# Mutating an antibody against a Stage 0 sporulation protein A homolog

The target is a Stage 0 sporulation protein A homolog from Moorellaceae, possibly a single domain of it: MAMRVLIIEDNDLNLELLLAILEQLDLQMELLTATDGRQGWEIFQKEGPDLVFLDMQLPVVDGFILAGRMKQARPQTVIVGITAYAMTGDRERVLASGCDHYLAKPVTPAAVRNCSPRFLGSHKRAIQRPAALINA

The starting antibody Fv, with heavy chain (HC) and light chain (LC) each numbered sequentially: VH: EVQLVESGGGLVQPGGSLRLSCAASGFELSVFEIHWVRQAPGKGLEWVAYIHAVLEKKDYADSVKGRFTISADTSKNTAYLQMNSLRAEDTAVYYCARRQSPKRRLGRNGLEYWGQGTLVTVSS VL: DIQMTQSPSSLSASVGDRVTITCRASQDISDYLAWYQQKPGKAPKLLIYSADSLQSGVPSRFSGSGSGTDFTLTISSLQPEDFATYYCQQSYSNTWTFGQGTKVEIK

Folding the sequences together gives this model.
């Protein structure tokens, strides 16, 4: 059973970087992407993702408000807040919005790997693609 | 507009060396897989190598391992293929190409953007 | 290496014909299969990825099917601009391979 992952990010470079990092995690994933908060909310409601990477600075819809909506609608979904404001004390604000985890921009392979056990708790090894199929 | 432009091809003696460049514009090269694919005159396509600069991942076809080195300079938005110990069978048009962004089902995406190629001729 | 064998090596067809090209992998590659079109003097162009997913901007007359070892590219109604060489390519292993190509010529 593939983990359904929604990424809500309006910056193309940040999106491509995160997609590439996630592809290297050697997990069965189904990726869904949204470039603004409205599209992100529509996909969230339609698809019911297991994991969301949420850019906190989105155009149109406030990422902090969106995190709260998503958590209220589907408490079991793990939400990772991504922000450029790591040095401004925003960690507490991100977690208070309903996010389960926090990552600073720019997101790095090391940061994601260091946090991956937290993302994967309920879905870890539920269905694992053979290494030859993914890594080959 | 996404573009890839290869350069550095030419005539070289067997055993010689040549460095190809793949200059990217309209996107950040370092966050995509960049591939080299070659085509000998009148023949089919042959995959050569790839690099993902940010993830520090690269690999090579068996036919070129140990002789070719792929690299990238992110400040110049350019990938390179250093070709050493060249042989007659390395004669080809060399293309660089960018892989599609990961799709809903991972690992199945192909080469979306291609340059126009640069000719390498290895001949006495 | 995974060998990719295309059939036929070449074919002649008329505008409006349905054209079918097959590709066989030397082992099970699931749906890790792409199709490319190449015209003389030009770089290849991606048509199909994931065995059956149509690339953006590619006409709907192109379709792909298959999984495992046997794959098919179909052109439902051949157009003048479709006379080209077609290649399949596997991305299942770390070392990618292309089929040897199928040339589609005007009859």
């Amino acid at each position: 059973m593939a983990m359904r992952v929604l990424i809500i990010e309006d910056n193309d470079l940040n999106l491509e970087l995160l997609l590439a990092i996630l592809e290297q995690l050697d997990l069965q994933m189904e990726l869904l992407t949204a470039t603004d908060g409205r599209q992100g909310w529509e996909i969230f409601q339609k698809e019911g993702p297991d994991l969301v990477f949420l850019d906190m600075q989105l155009p149109v819809v406030d990422g902090f408000i969106l995190a709260g909506r998503m958590k209220q609608a589907r408490p079991q979904t793990v939400i990772v807040g991504i922000t450029a404001y790591a040095m401004t004390g925003d960690r507490e604000r991100v977690l208070a919005s309903g996010c389960d985890h926090y990552l600073a921009k720019p997101v790095t392979p090391a940061a994601v790997r260091n946090c991956s056990p937290r993302f994967l708790g309920s879905h870890k090894r539920a269905i694992q693609r053979p290494a030859a199929l993914i890594n080959a | 507009e996404v573009q890839l432009v290869e350069s550095g091809g030419g005539l070289v003696q067997p055993g010689g060396s040549l460095r190809l460049s793949c200059a990217a514009s309209g996107f950040e090269l370092s966050v995509f897989e960049i591939h080299w694919v070659r085509q000998a005159p009148g023949k089919g396509l042959e995959w050569v190598a790839y690099i993902h600069a940010v993830l520090e991942k690269k690999d090579y076809a068996d036919s070129v391992k140990g002789r070719f080195t792929i690299s990238a300079d992110t400040s110049k938005n350019t990938a390179y293929l250093q070709m050493n110990s060249l042989r007659a069978e390395d004669t080809a048009v060399y293309y660089c190409a960018r892989r599609q962004s990961p799709k809903r089902r991972l690992g199945r995406n192909g080469l979306e953007y291609w340059g126009q190629g640069t000719l390498v001729t290895v001949s006495s | 290496d995974i060998q990719m064998t295309q059939s036929p090596s070449s074919l002649s067809a008329s505008v409006g014909d349905r054209v079918t090209i097959t590709c066989r992998a030397s082992q099970d590659i699931s749906d890790y299969l792409a199709w490319y079109q190449q015209k003389p003097g030009k770089a290849p162009k991606l048509l199909i990825y994931s065995a059956d997913s149509l690339q953006s901007g590619v006409p709907s007359r192109f379709s792909g099917s298959g999984s495992g070892t046997d794959f098919t590219l179909t052109i439902s109604s051949l157009q003048p601009e479709d006379f080209a060489t077609y290649y399949c390519q596997q991305s299942y292993s770390n070392t990618w391979t292309f089929g040897q190509g199928t040339k589609v010529e005007i009859k």

All structures and binding effects described here are computed predictions, not measurements.

## 1. HC positions 32, 101 and 106

What happens when the HC changes F to Y at position 32, S to T at position 101 and L to I at position 106? In the starting design, our first template, F32 rests against target E16, S101 hydrogen-bonds to that same glutamate, and L106 lies against target E23, M29 and L31.

The modelled interaction gets much weaker, and no reliable pose emerges. Each mutation looks conservative, but an added hydroxyl or a branch near the backbone may disturb a close fit. We cannot tell which is responsible.

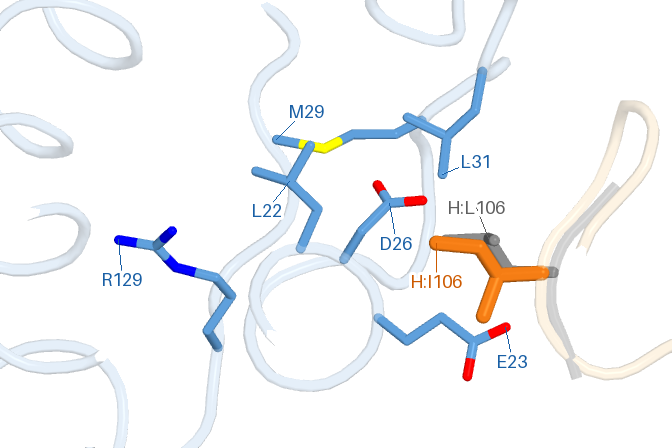
HC L to I at position 106 near target E23, M29 and L31, with the old side chain gray, the new one orange and target residues blue. Each close-up shows one of several predicted models, with close polar atoms joined by dashes; some don't hold up in repeat predictions, and the text doesn't count them.

## 2. HC position 107

HC G107 hydrogen-bonds to target E23 through its backbone. What does G to K at position 107 do?

This variant is expected to be a stronger binder and becomes the template. The lysine keeps the backbone bond, lies along E23 and hydrogen-bonds to the backbone of target L25. The pose shifts, and HC K103 gains a salt bridge to target E16 and contact with L19. HC R104 gives up its salt bridge to target E30 and its backbone bond to L31, but also escapes the like charge of target R4. A long, positive side chain plausibly suits this acidic stretch, though the rearrangement may contribute too.

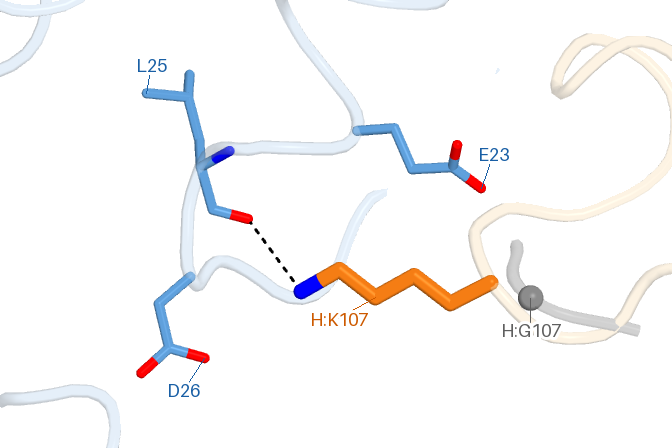
HC G to K at position 107, with target E23, L25 and D26.

## 3. HC positions 54, 103 and 106

How does the template respond to three HC mutations: V to S at position 54, K to I at position 103 and L to W at position 106? V54 grazes target L17, K103 pairs with target E16 and touches L19, and L106 meets target E23, M29 and L31.

Predicted binding is far weaker, with no trustworthy pose. Losing the salt bridge could matter, as could fitting a large ring into this arrangement, but the variant does not separate the two.

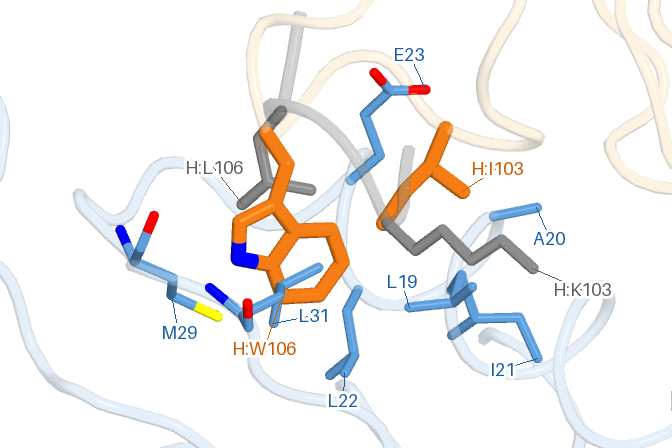
HC L to W at position 106 and K to I at position 103, laid onto the template's pose near target L19, E23, M29 and L31.

## 4. HC positions 55, 57 and 106

HC L55 covers target A20, I21 and Q24, HC K57 just reaches Q24, and HC L106 still sits against target E23, M29 and L31. What follows from L to S at position 55, K to R at position 57 and L to H at position 106?

The modelled interaction weakens sharply, and the antibody cannot be placed with confidence. Two leucines have become more polar residues, so lost hydrophobic contact is a reasonable guess. The template stays.

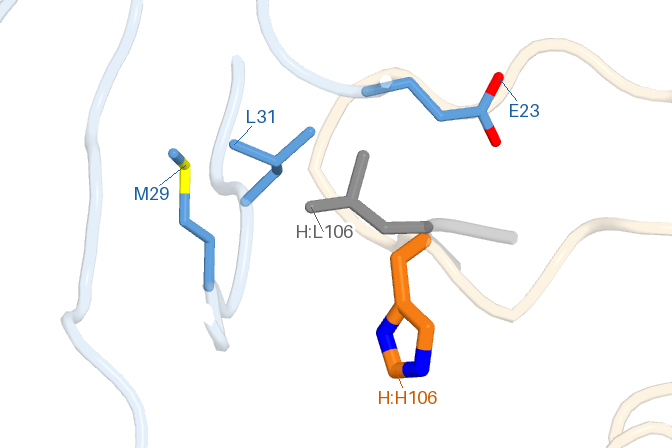
HC L to H at position 106, laid onto the template's pose beside target E23, M29 and L31.

## 5. HC positions 32, 55 and 102

Suppose the HC takes F to V at position 32, L to M at position 55 and P to F at position 102. F32 touches target E16, L55 touches A20, I21 and Q24, and P102 touches L19 and E23. What should we expect?

This is expected to be a much weaker binder, without a dependable pose. All three positions remain nonpolar, which suggests that shape matters as well as hydrophobicity, although no one mutation can be blamed.

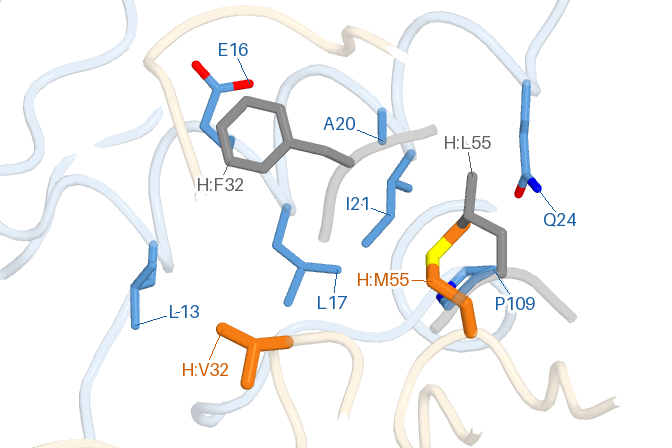
HC L to M at position 55 and F to V at position 32, with target E16, A20, I21 and Q24.

## 6. HC position 102

What about HC P to A at position 102 by itself, where the proline leans on target L19 and E23?

The computed interaction becomes far weaker and yields no convincing pose. Alanine offers less nonpolar surface and frees the backbone, so it may simply hold this loop against the target's helix less well.

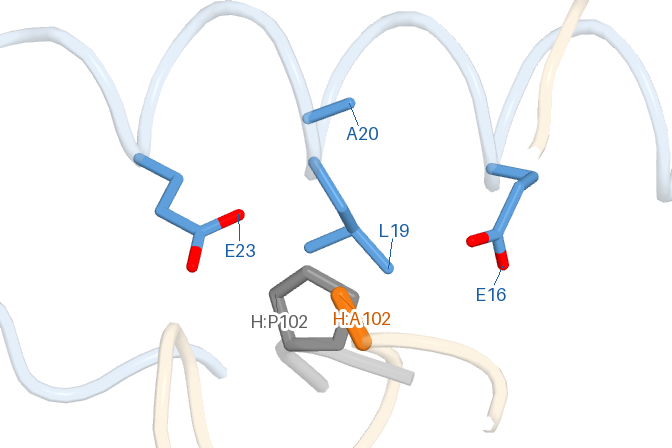
HC P to A at position 102, with target E16, L19, A20 and E23.

## 7. HC position 107

HC K107 lies along target E23, hydrogen-bonding to it and to the backbone of L25. What is the effect of K to E at position 107?

Predicted binding weakens greatly, and no pose is credible. The likely reason is repulsion, since the mutation brings a negative charge near target E23 and D26.

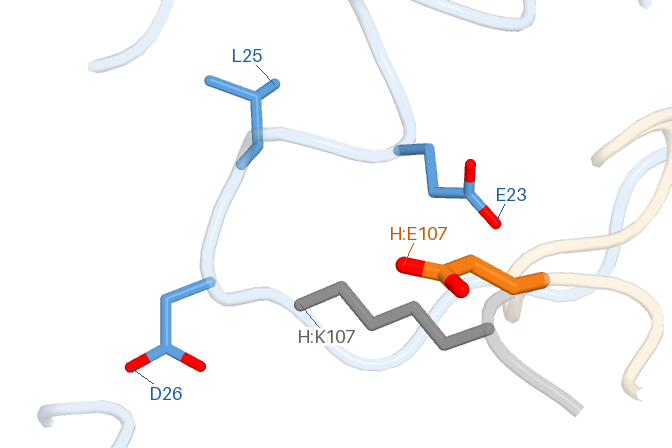
HC K to E at position 107, laid onto the template's pose near target E23, L25 and D26.

## 8. HC position 103

How does HC K to I at position 103 behave alone? The lysine forms a salt bridge with target E16 and rests on L19.

We get a variant expected to be a far weaker binder, with no settled pose. On this template the loop seems to depend on the charge pair, which isoleucine cannot form. This mutation could be enough to account for variant 3.

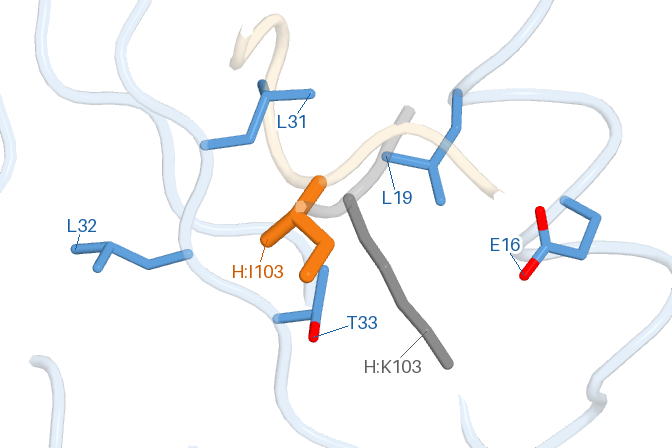
HC K to I at position 103, laid onto the template's pose near target E16, L19 and L31.

## 9. HC position 101

The hydroxyl of HC S101 hydrogen-bonds to target E16. What does S to D at position 101 bring?

The modelled interaction gets much weaker, leaving no reliable pose. Aspartate probably replaces a hydrogen-bond donor with a negative charge facing the glutamate. The template remains variant 2.

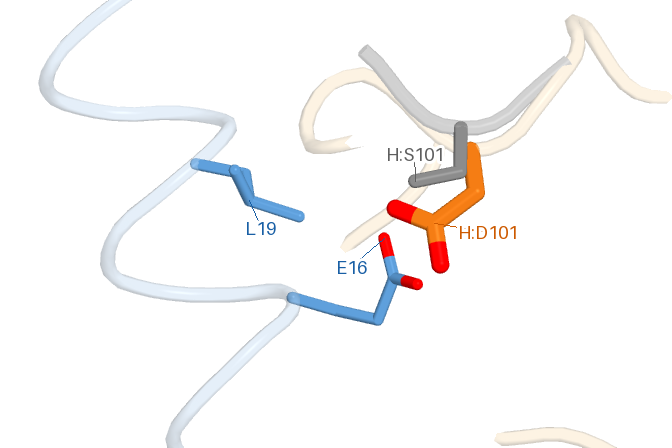
HC S to D at position 101, laid onto the template's pose beside target E16 and L19.

## 10. HC position 102 and LC position 92

What if HC P to L at position 102 comes together with LC Y to W at position 92? The proline touches target L19 and E23, while the tyrosine has no lasting target contact.

The modelled interaction gets stronger, and both mutations enter the template. HC L102 contacts target L19, A20 and E23, and its backbone hydrogen-bonds to E16. The pose shifts: HC R99 forms a salt bridge with target E23, and HC K103 trades its bridge to E16 for one to D12 while reaching L15. HC L106 leaves target M29, and HC K107 loses its bond to L25.

Leucine has a backbone NH, which proline lacks. So does alanine, however, so the larger side chain probably matters too. LC W92 makes no lasting target contact either, but its contribution is not tested separately.

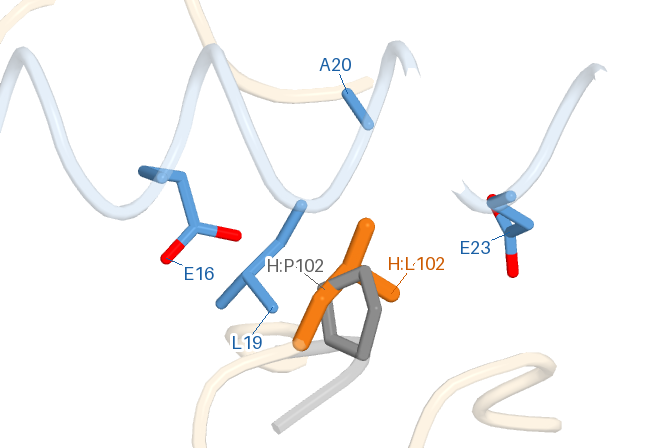
HC P to L at position 102, with target E16, L19, A20 and E23.

## 11. HC positions 54, 103 and 106

What do the HC mutations of variant 3 do on this template: V to S at position 54, K to I at position 103 and L to W at position 106? Here V54 rests on target L17, K103 pairs with D12 and touches L15 and L19, and L106 meets L19, E23 and L31.

This time the variant is expected to be a stronger binder, and it becomes the template. HC I103 spreads over target D12, L15, E16 and L19. HC W106 covers target L19, L22, E23 and L31 and hydrogen-bonds to the backbone of L19, while HC S54 only brushes L17. As the pose shifts, HC L102 loses contact with target E23, and HC K107 loses its backbone bond to E23 and a salt bridge to D26.

Why the reversal? Perhaps, with HC L102 now holding target E16, the lysine at 103 is dispensable and nonpolar packing can take over. The credit belongs to the three mutations as a set.

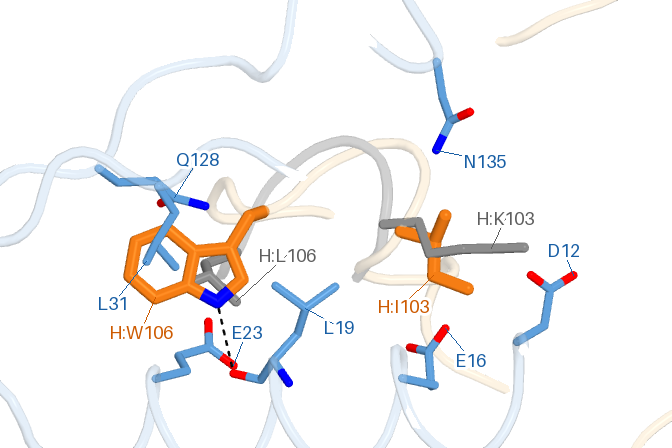
HC L to W at position 106 and K to I at position 103, with target D12, E16, L19, E23 and L31.

## 12. HC position 108

HC R108 makes no persistent contact with the target. What does R to K at position 108 do?

The modelled interaction is essentially unchanged, and the template keeps its arginine. Lysine makes no persistent contact either, and it preserves the charge, which probably explains the indifference.

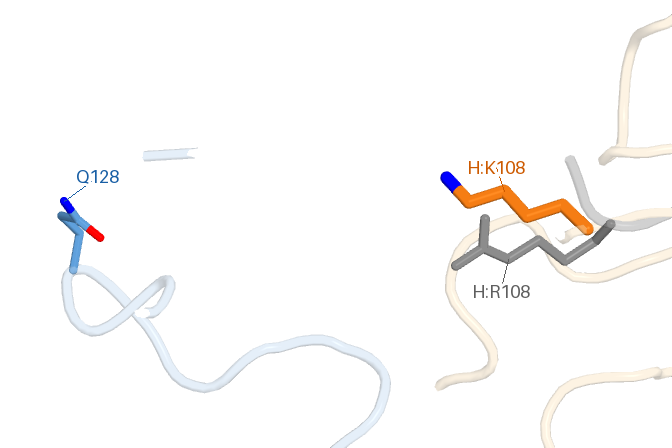
HC R to K at position 108, with target Q128.

## 13. HC positions 102 and 106

HC L102 hydrogen-bonds to target E16 and touches L19 and A20. HC W106 bonds to the backbone of target L19 and covers L19, L22, E23 and L31. How do L to P at position 102 and W to G at position 106 fare?

Binding is predicted to be far weaker, and no believable pose remains. Proline cannot donate the backbone hydrogen bond, and glycine removes the whole ring. Either loss could explain the result.

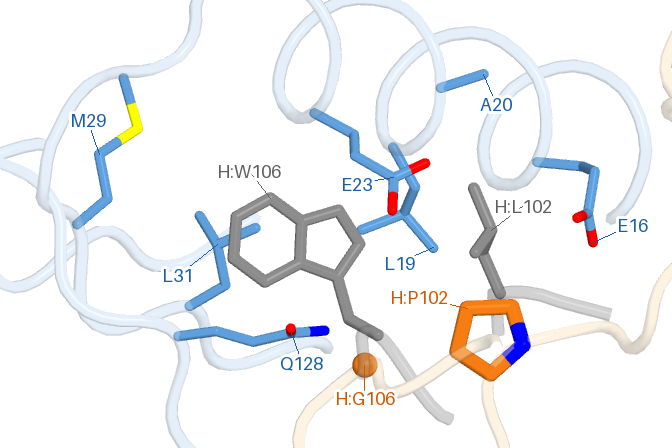
HC W to G at position 106 and L to P at position 102, laid onto the template's pose near target E16, L19, E23 and L31.

## 14. HC positions 55, 103 and 106

What comes of HC L to V at position 55, I to L at position 103 and W to Y at position 106? L55 touches target A20, I21, Q24 and P109; I103 touches D12, L15, E16 and L19; and W106 touches L19, L22, E23 and L31.

The modelled interaction gets much weaker, although a pose survives. HC V55 no longer reaches target P109, and HC L103 loses E16 and L19. HC Y106 loses target L22 and hydrogen-bonds to the backbone of E23 instead of L19. These losses plausibly add up, but their shares are unknown.

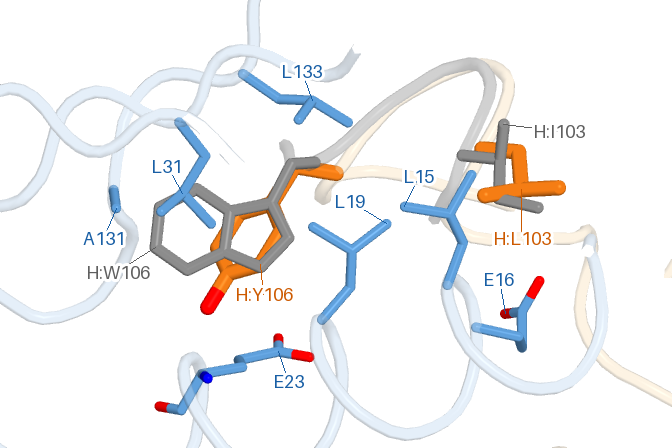
HC W to Y at position 106 and I to L at position 103, with target L15, E16, L19, E23 and L31.

## What this target wants from a binder

The best design is variant 11, carrying HC S54, L102, I103, W106 and K107 with LC W92. It is expected to be a far stronger binder than the starting design, though confidence in its modelled interface is only moderate.

Its sequence: VH: EVQLVESGGGLVQPGGSLRLSCAASGFELSVFEIHWVRQAPGKGLEWVAYIHASLEKKDYADSVKGRFTISADTSKNTAYLQMNSLRAEDTAVYYCARRQSLIRRWKRNGLEYWGQGTLVTVSS VL: DIQMTQSPSSLSASVGDRVTITCRASQDISDYLAWYQQKPGKAPKLLIYSADSLQSGVPSRFSGSGSGTDFTLTISSLQPEDFATYYCQQSWSNTWTFGQGTKVEIK

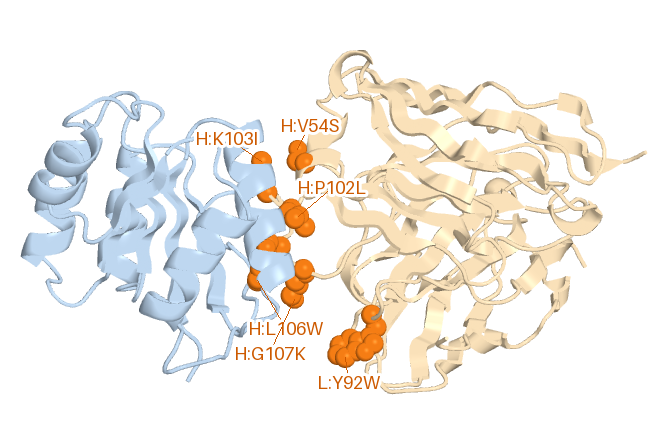
The whole complex, with the target pale blue, the binder pale orange and side chains that differ from the start as orange spheres.

The predictions favor an HC that covers the target's helical face from D12 to Q24, pairing nonpolar side chains with its leucines and hydrogen-bond donors or positive charges with its glutamates. The third hypervariable loop carries most of this. R99 pairs with target E23, S101 and the backbone of L102 bond to E16, and L102, I103 and W106 surround L19, with the tryptophan extending to L22 and L31. Lysine is favored over glycine or glutamate at HC 107, as tested on earlier templates, although its contacts fade later.

Around that core, HC E28, V31 and F32 cover target L13 and E16, H52 meets A20, and L55 spans A20, I21, Q24 and P109. Leucine at HC 55 and phenylalanine at 32 are worth keeping, though they are only ever changed alongside other mutations. HC E33 remains near the like-charged target E23 and is untested.

The predictions argue against negative charge at HC 101 or 107, alanine at 102, and shrinking the core's nonpolar side chains together. They also argue against judging a mutation outside its context: isoleucine at HC 103 is favored only in combination, once the loop has been repositioned.